Substitutions in an antibody Fv against a Xanthomonas antitoxin protein

The target was the antitoxin Xre/MbcA/ParS-like toxin-binding domain-containing protein from Xanthomonas.

Target sequence: MPSHPVPAPGQDAAILQLAGLLVPSQEATRWFHHDPIHELGGWTAAQLSRMQRQTQVIAFLQAVLRGERD

Starting antibody Fv, numbered sequentially along each chain: VH: EVQLVQSGAEVKKPGESLKISCKGSGYNLDNSMYGWVRQMPGKGLEWMGDILLAKSYITYSEKFKVQVTISADKSISTAYLQWSSLKASDTAMYYCARRNVSGLRGRGDRPDYWGQGTLVTVSS VL: DIVMTQTPLSLSVTPGQPASISCRSSQSLLGSGGKSILHWYLQKPGQSPQLLIYKASNRYSGVPDRFSGSGSGTDFTLKISRVEAEDVGVYYCSQHREYPFTFGQGTKVEIK

Here is the predicted structure of the unmutated complex.
């Protein structure tokens, strides 16, 4: 149910869209800001975005979809 | 126990349409990924594509993306593989396979389930 | 696409003897977690494929311990320490490191 406009194209929006495939959108937003990503040095997705490492977060989410994470 | 039950064998003519199904008994739709695998007679296995059932997020093999449509009906835990116009070269066994993707917290179970296969015969 | 190459393509084994199957990938299968995303399947005659080994070396639930996998990166081996009659069929390696997922050509294992 699309209660919000889709964000303008950008790597943060792509991260949230991919995370939203795996969890509900509210949970994806909380994950983005608060959950360390062990595979990426323990930084959150938001921290990695501020470091201009969004492509690594996207690649991580794609790996999850392929089943790399147990 | 989880089972994947595929629709029955099909005998078709070139140019006909066909939709085959794969129904799972499990009910965790959020992380269920259904894949389709082709095995031509006497040949090996070829991945065709997969679908994340609850979101209808589809990834196709480039080889198959223009010839088949993958879809799902999450209300009945069913994935589909569909041809709009069959060719004799589509004669093969078609398997569905179910895996789970982990959530964002890094923990999921590791199911690997396969359907019994659907034999599709397209006589020219 | 990552090409998966199996050797041998056919193997005839005396019961109770070991068997070894090689799988090579055209590109590294190392994932972000440092594990190779390489799986082994067995398709027994007239049956669907079944998972034996995932991520190169991990036995799937219910798989006998006579099956083991090894290797990393591009070179992988499946070993059966003592082949039994129920082990006949075609063995496939498969990579899930990138789309499209790909399989080796298969290794047919027969008794005698």

Nothing was measured at the bench; all structures and effects on binding were computed predictions.

The first mutant, heavy-chain Lys55Val/Arg99Val/Leu104Gln, was predicted to bind far more weakly than the starting design, which remained the parent sequence. Lys55 in CDR-H2 had hydrogen-bonded to the backbone of target Gly20, and Arg99 in CDR-H3 to that of target Leu65. Leu104, also in CDR-H3, had nestled among target Ala19, Leu22, Val23 and Trp31. Valine side chains cannot make such bonds, and glutamine is a polar fit for a hydrophobic patch. The mutant could not be placed reliably on the target, and the loss could not be assigned to any one substitution.

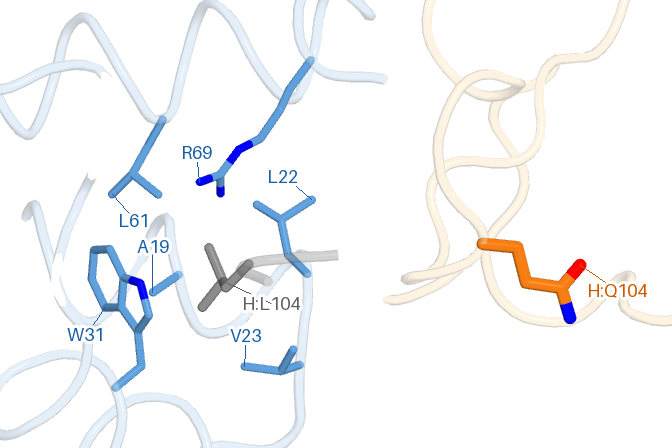
Heavy-chain Leu104Gln overlaid on the parent's pose, with the old side chain gray, the new one orange and target residues, including Ala19, Leu22, Val23 and Trp31, blue. Dashes in these pictures mark polar contacts in a single prediction; the text goes by what most predictions agree on, which may be fewer bonds.

Heavy-chain Arg105Gln/Asp112Glu with light-chain Lys35Asp was predicted to stabilize the complex and became the parent sequence. In CDR-H3, position 105 exchanged a salt bridge with target Glu27 for a hydrogen bond to target Asp35. The other two positions had no persistent target contact before or after. Target Asp70 gained hydrogen bonds with heavy-chain Ser102, while light-chain Lys55 switched from a salt bridge with that aspartate to a bond with its backbone. This rearrangement may have helped, but the substitutions were not tested separately.

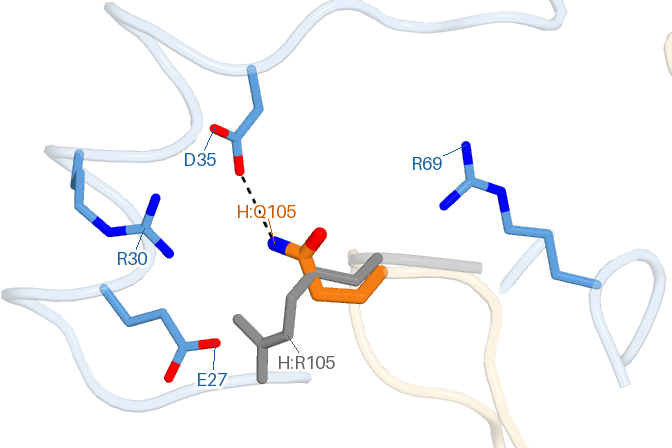
Heavy-chain Arg105Gln with target Glu27, Arg30, Asp35 and Arg69.

Light-chain Ile37Tyr, in CDR-L1, scored far below the parent sequence and was dropped. Both side chains lay against target Glu68, but the surroundings shifted. Heavy-chain Arg99 moved its hydrogen bond from the backbone of target Leu65 to that of Arg66, and heavy-chain Ser102 lost its bond to target Arg69. The larger ring probably crowded the site, at a cost that a new salt bridge between heavy-chain Arg110 and target Glu68 did not repay.

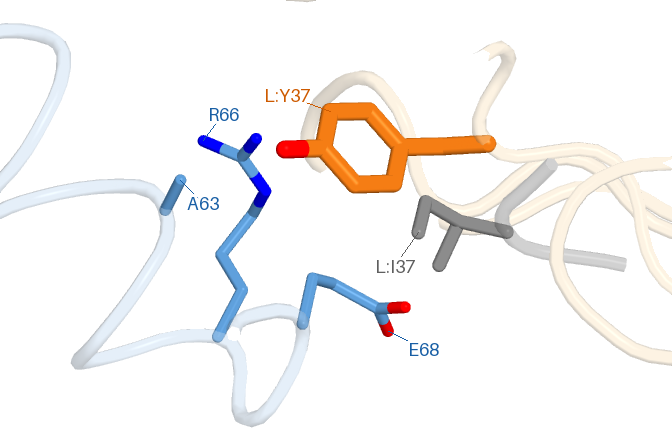
Light-chain Ile37Tyr with target Ala63, Arg66 and Glu68.

Heavy-chain Tyr57Asp, in CDR-H2, was predicted to destabilize the complex severely and was not kept. The tyrosine had rested against target Leu21. No dependable binding geometry emerged for the mutant, but a short, charged aspartate would plausibly be a poor cover for that leucine.

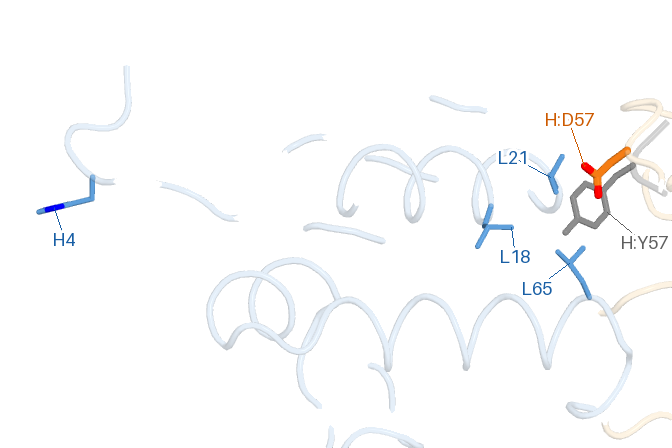
Heavy-chain Tyr57Asp with target His4, Leu18, Leu21 and Leu65.

Light-chain Ser32Val, in CDR-L1, was expected to be a stronger binder and was carried forward. In the parent sequence, serine had only grazed target Glu39 and Glu68. Valine settled against target Glu39 and Phe60, and its backbone hydrogen-bonded to Glu68. The added nonpolar contact seemed to outweigh the loss of a salt bridge between light-chain Arg97 and target Glu68.

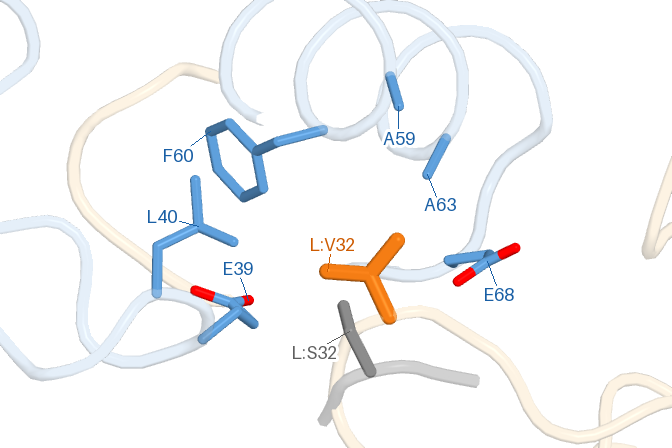
Light-chain Ser32Val with target Glu39, Phe60, Ala63 and Glu68.

Heavy-chain Ser102Thr, in CDR-H3, scored about level with the parent sequence, which was retained. In the parent's model, serine made only glancing contact with target Leu22, Val64, Arg69 and Asp70. Threonine hydrogen-bonded to the Arg69 backbone and leaned on Asp70, which also regained its salt bridge with light-chain Lys55. These contacts brought no net benefit, although the site evidently accepted another small hydroxyl side chain.

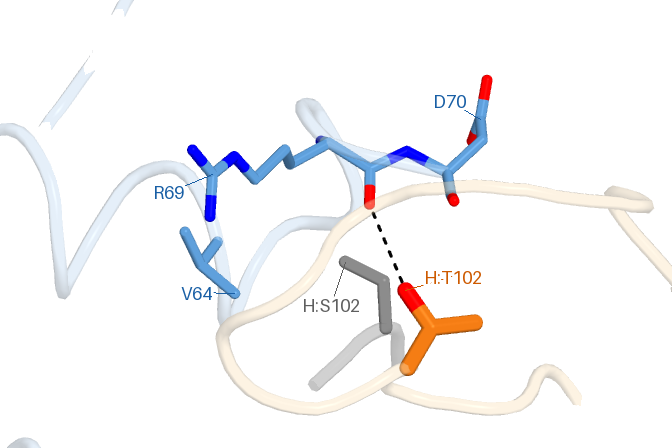
Heavy-chain Ser102Thr with target Val64, Arg69 and Asp70.

The mutant combining heavy-chain Ser56Gly/Gln105Arg with light-chain Val32Ser was predicted to bind more weakly and was set aside. Position 56 in CDR-H2 had no lasting target contact with either residue. Arg105 recovered its salt bridge with target Glu27, while Ser32 gave up the packing against target Glu39 and Phe60 and the backbone bond to Glu68. Because valine had helped on its own, its removal was a likely contributor, though the heavy-chain substitutions could also have mattered.

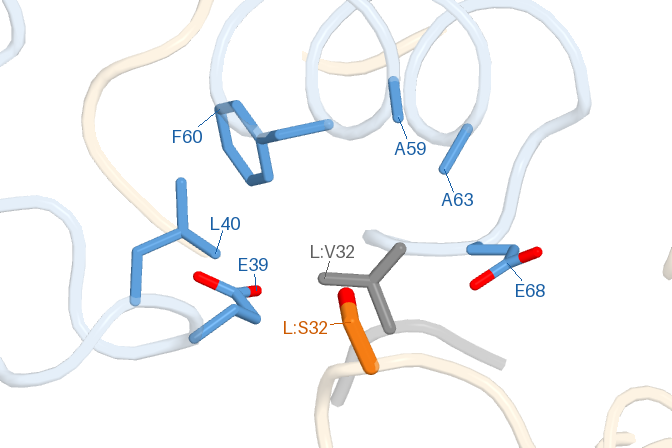
Light-chain Val32Ser with target Glu39, Phe60, Ala63 and Glu68.

Heavy-chain Tyr57Lys was expected to be a much weaker binder, so tyrosine stayed. Lysine still lay against target Leu21, and light-chain Lys55 gained a salt bridge with target Asp70, so the contacts alone did not explain the drop. Taken with the aspartate mutant, the result suggested that this hydrophobic surface preferred an aromatic ring to a charge of either sign.

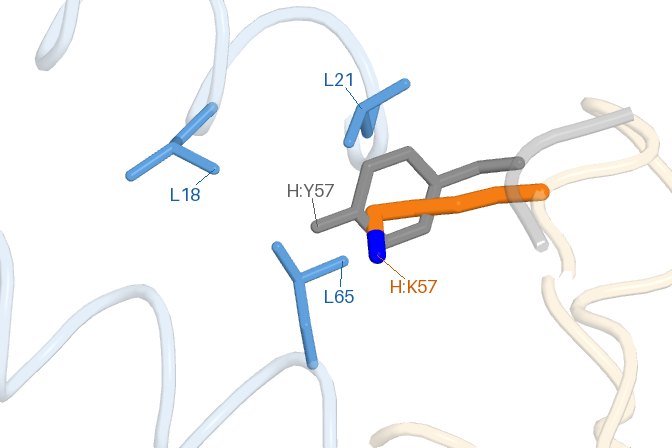
Heavy-chain Tyr57Lys with target Leu18, Leu21 and Leu65.

Heavy-chain Arg99Trp scored far below the parent sequence and was discarded. Arginine had hydrogen-bonded to the backbone of target Leu65 and lain alongside Arg66, whereas tryptophan found no stable contact. Nearby, heavy-chain Val101 slid from target Val64 to Leu65, and light-chain Lys55 shifted its packing from target Glu68 to Asp70. A rigid indole apparently could not reproduce the reach of arginine's flexible chain and hydrogen-bonding tip.

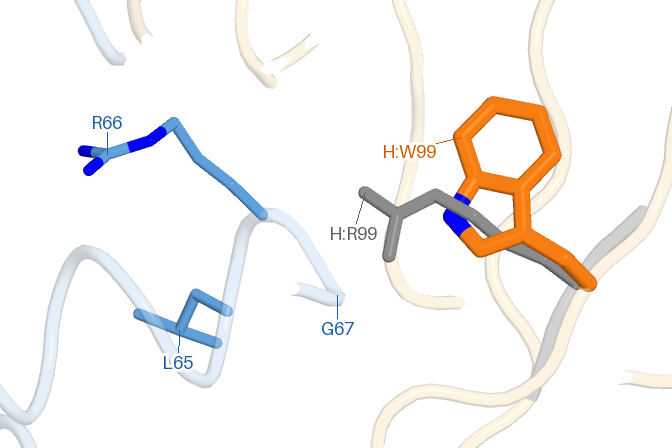
Heavy-chain Arg99Trp with target Leu65, Arg66 and Gly67.

With heavy-chain Pro111Thr, in CDR-H3, the antibody was predicted to bind more tightly, and this mutant became the parent sequence. Neither residue made sustained contact with the target. Elsewhere, heavy-chain Met33 came to rest on target Leu65, and light-chain Lys55 lost its packing against target Glu68. The effect appeared indirect, perhaps because removing proline's backbone constraint let the loop settle differently.

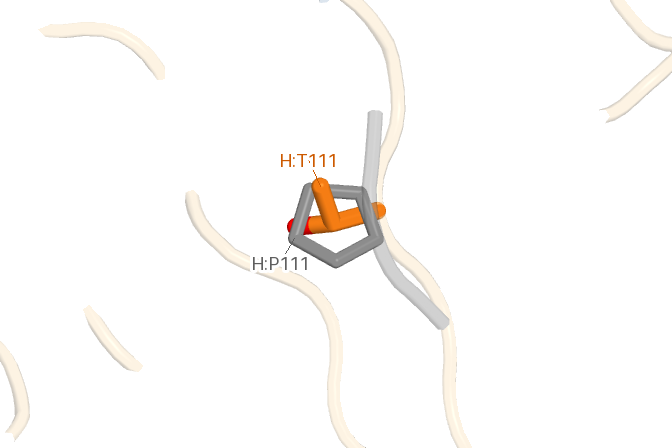
Heavy-chain Pro111Thr, with no target residue near enough to be drawn.

Heavy-chain Asp109Thr, in the same loop, left predicted binding essentially unchanged and was not adopted. Both residues merely brushed target Asp70, and light-chain Val32 picked up contact with target Glu39. Removing a negative charge near Asp70 gave no advantage, which suggested that any repulsion there was minor.

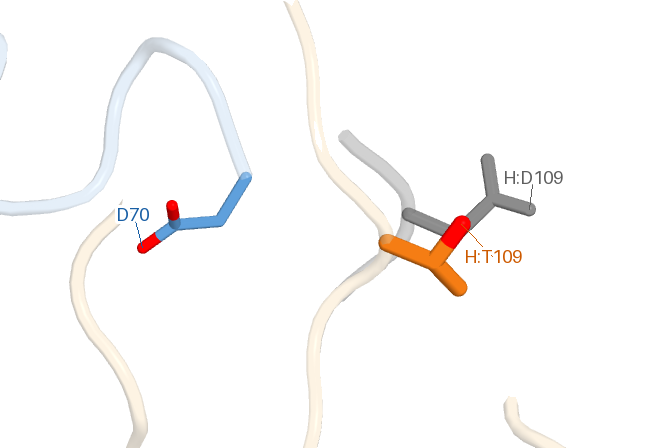
Heavy-chain Asp109Thr with target Asp70.

Heavy-chain Arg99Gly was predicted to destabilize the complex greatly, and the parent sequence stood. Without a side chain, the position lost its hold on target Leu65 and Arg66. Other heavy-chain contacts went too: Asn31 with the backbone of target Leu22, Met33 with target Leu65, and Ser102 with the backbone of target Arg69. The arginine thus seemed to help seat both CDR-H1 and CDR-H3.

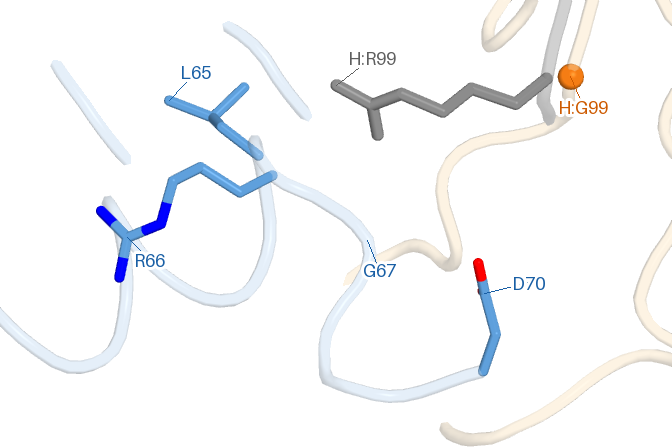
Heavy-chain Arg99Gly with target Leu65, Arg66, Gly67 and Asp70.

Heavy-chain Arg99Gln was expected to be a far weaker binder and was rejected. Its placement on the target was too uncertain for contacts to be read. Glutamine can donate hydrogen bonds but is shorter than arginine and uncharged, so polarity alone was probably not enough to engage the backbone of target Leu65.

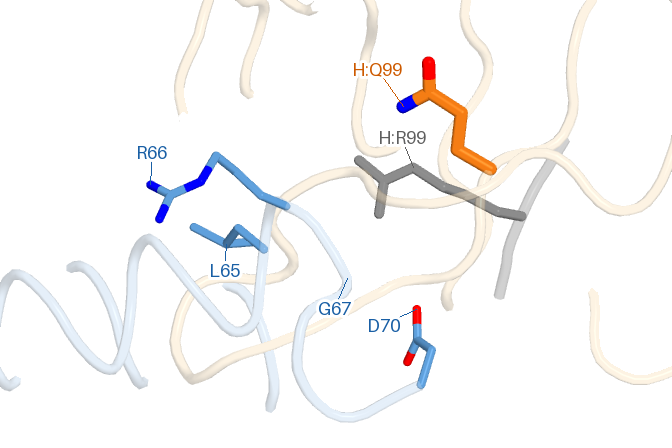
Heavy-chain Arg99Gln overlaid on the parent's pose, with target Leu65, Arg66, Gly67 and Asp70.

Heavy-chain Gly108Thr with light-chain Gly33Lys/His96Trp scored far below the parent sequence and went no further. Gly108 in CDR-H3 had shared a backbone-to-backbone hydrogen bond with target Arg69, while threonine only skimmed target Asp70. In CDR-L3, the backbone bond from His96 to target Arg66 gave way to a faint contact. Lys33 in CDR-L1 pressed against target Glu39, which glycine had hardly reached, and neighbouring Val32 left target Phe60 and Ala63 for Glu39. The added bulk may have distorted closely fitted loops, but no single substitution could be blamed.

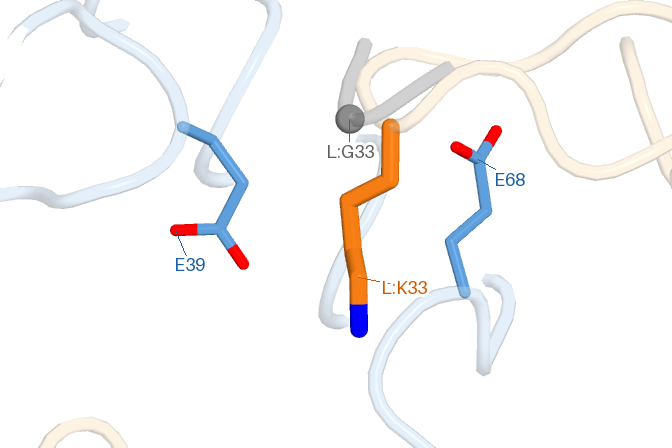
Light-chain Gly33Lys with target Glu39 and Glu68.

Heavy-chain Asn100Leu, in CDR-H3, was predicted to bind about as tightly as the parent sequence, which stayed in place. Either side chain made only marginal contact with target Asp70, which probably explained why polar and nonpolar residues fared alike. Heavy-chain Asn31 lost its hydrogen bond to the backbone of target Leu22 without evident cost.

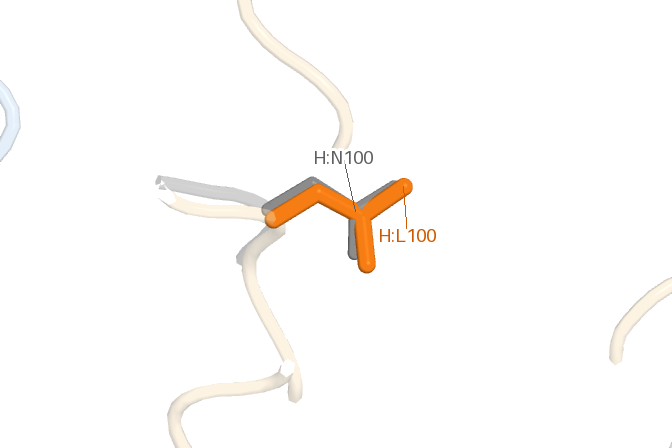
Heavy-chain Asn100Leu, with no target residue near enough to be drawn.

Heavy-chain Ser102Tyr was predicted to bind more weakly and was not kept. In this parent's model, serine sat against target Arg69, hydrogen-bonded to its backbone, and bonded to target Asp70 through both side chain and backbone. Tyrosine retained just a slight touch on Arg69. Since threonine had been tolerated, the likely problem was size, with the ring carrying the hydroxyl too far out.

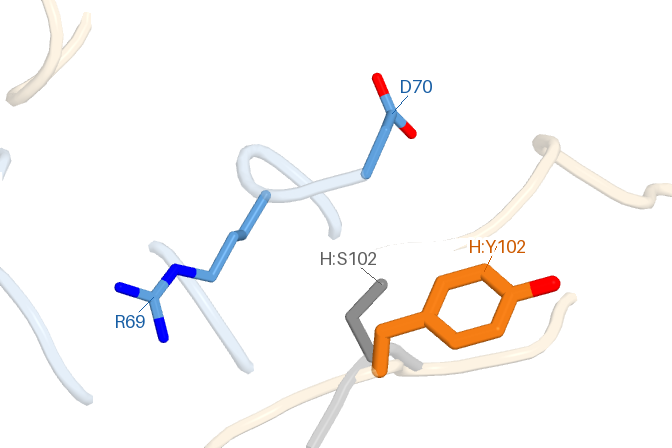
Heavy-chain Ser102Tyr with target Arg69 and Asp70.

The best design overall carried heavy-chain Arg105Gln/Pro111Thr/Asp112Glu and light-chain Ser32Val/Lys35Asp. It was predicted to bind far more tightly than the starting design, and its interface was modelled with confidence.

Final sequence: VH: EVQLVQSGAEVKKPGESLKISCKGSGYNLDNSMYGWVRQMPGKGLEWMGDILLAKSYITYSEKFKVQVTISADKSISTAYLQWSSLKASDTAMYYCARRNVSGLQGRGDRTEYWGQGTLVTVSS VL: DIVMTQTPLSLSVTPGQPASISCRSSQSLLGVGGDSILHWYLQKPGQSPQLLIYKASNRYSGVPDRFSGSGSGTDFTLKISRVEAEDVGVYYCSQHREYPFTFGQGTKVEIK

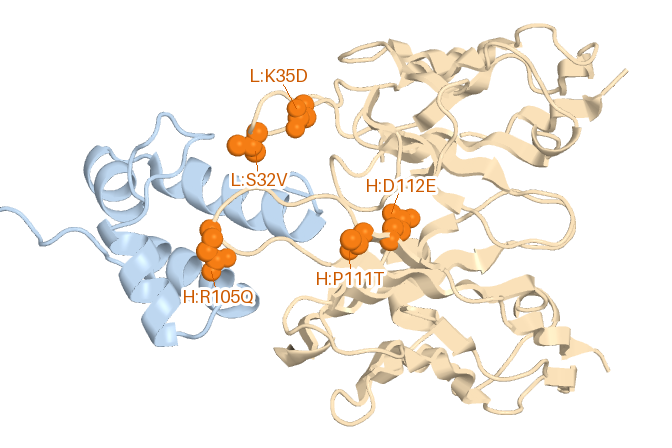
The whole final complex, with the target pale blue, the antibody pale orange and the side chains that differ from the start as orange spheres.

The predictions favored a binder that gripped the target's C-terminal stretch, Leu65 to Asp70, with many of its hydrogen bonds directed at the backbone. Arginine at heavy-chain 99 was the clearest requirement, as tryptophan, glycine and glutamine each scored far lower. Heavy-chain 102 suited a small hydroxyl residue, serine or threonine. Light-chain Tyr99 and Phe101 lay against target Arg66, though neither was varied.

On the target's hydrophobic surfaces, the predictions favored tyrosine at heavy-chain 57 over target Leu21, and valine at light-chain 32 beside target Phe60 and Ala63. Heavy-chain Leu104 filled the patch around target Leu22 and Trp31, but was only changed in combination. The same caveat applied to heavy-chain Lys55 and to heavy-chain Gln105, which hydrogen-bonded to target Glu27 in the final model. Away from direct contact, threonine was preferred to proline at heavy-chain 111, while heavy-chain 100 and 109 tolerated the substitutions tried.

The predictions disfavored charge at heavy-chain 57 and large rings at light-chain 37 or heavy-chain 102. Less certainly, they argued against added bulk at heavy-chain 108 and light-chain 33 and 96. Extra salt bridges to target Glu68 or Asp70 were no reliable guide, since they also appeared in mutants expected to bind far more weakly.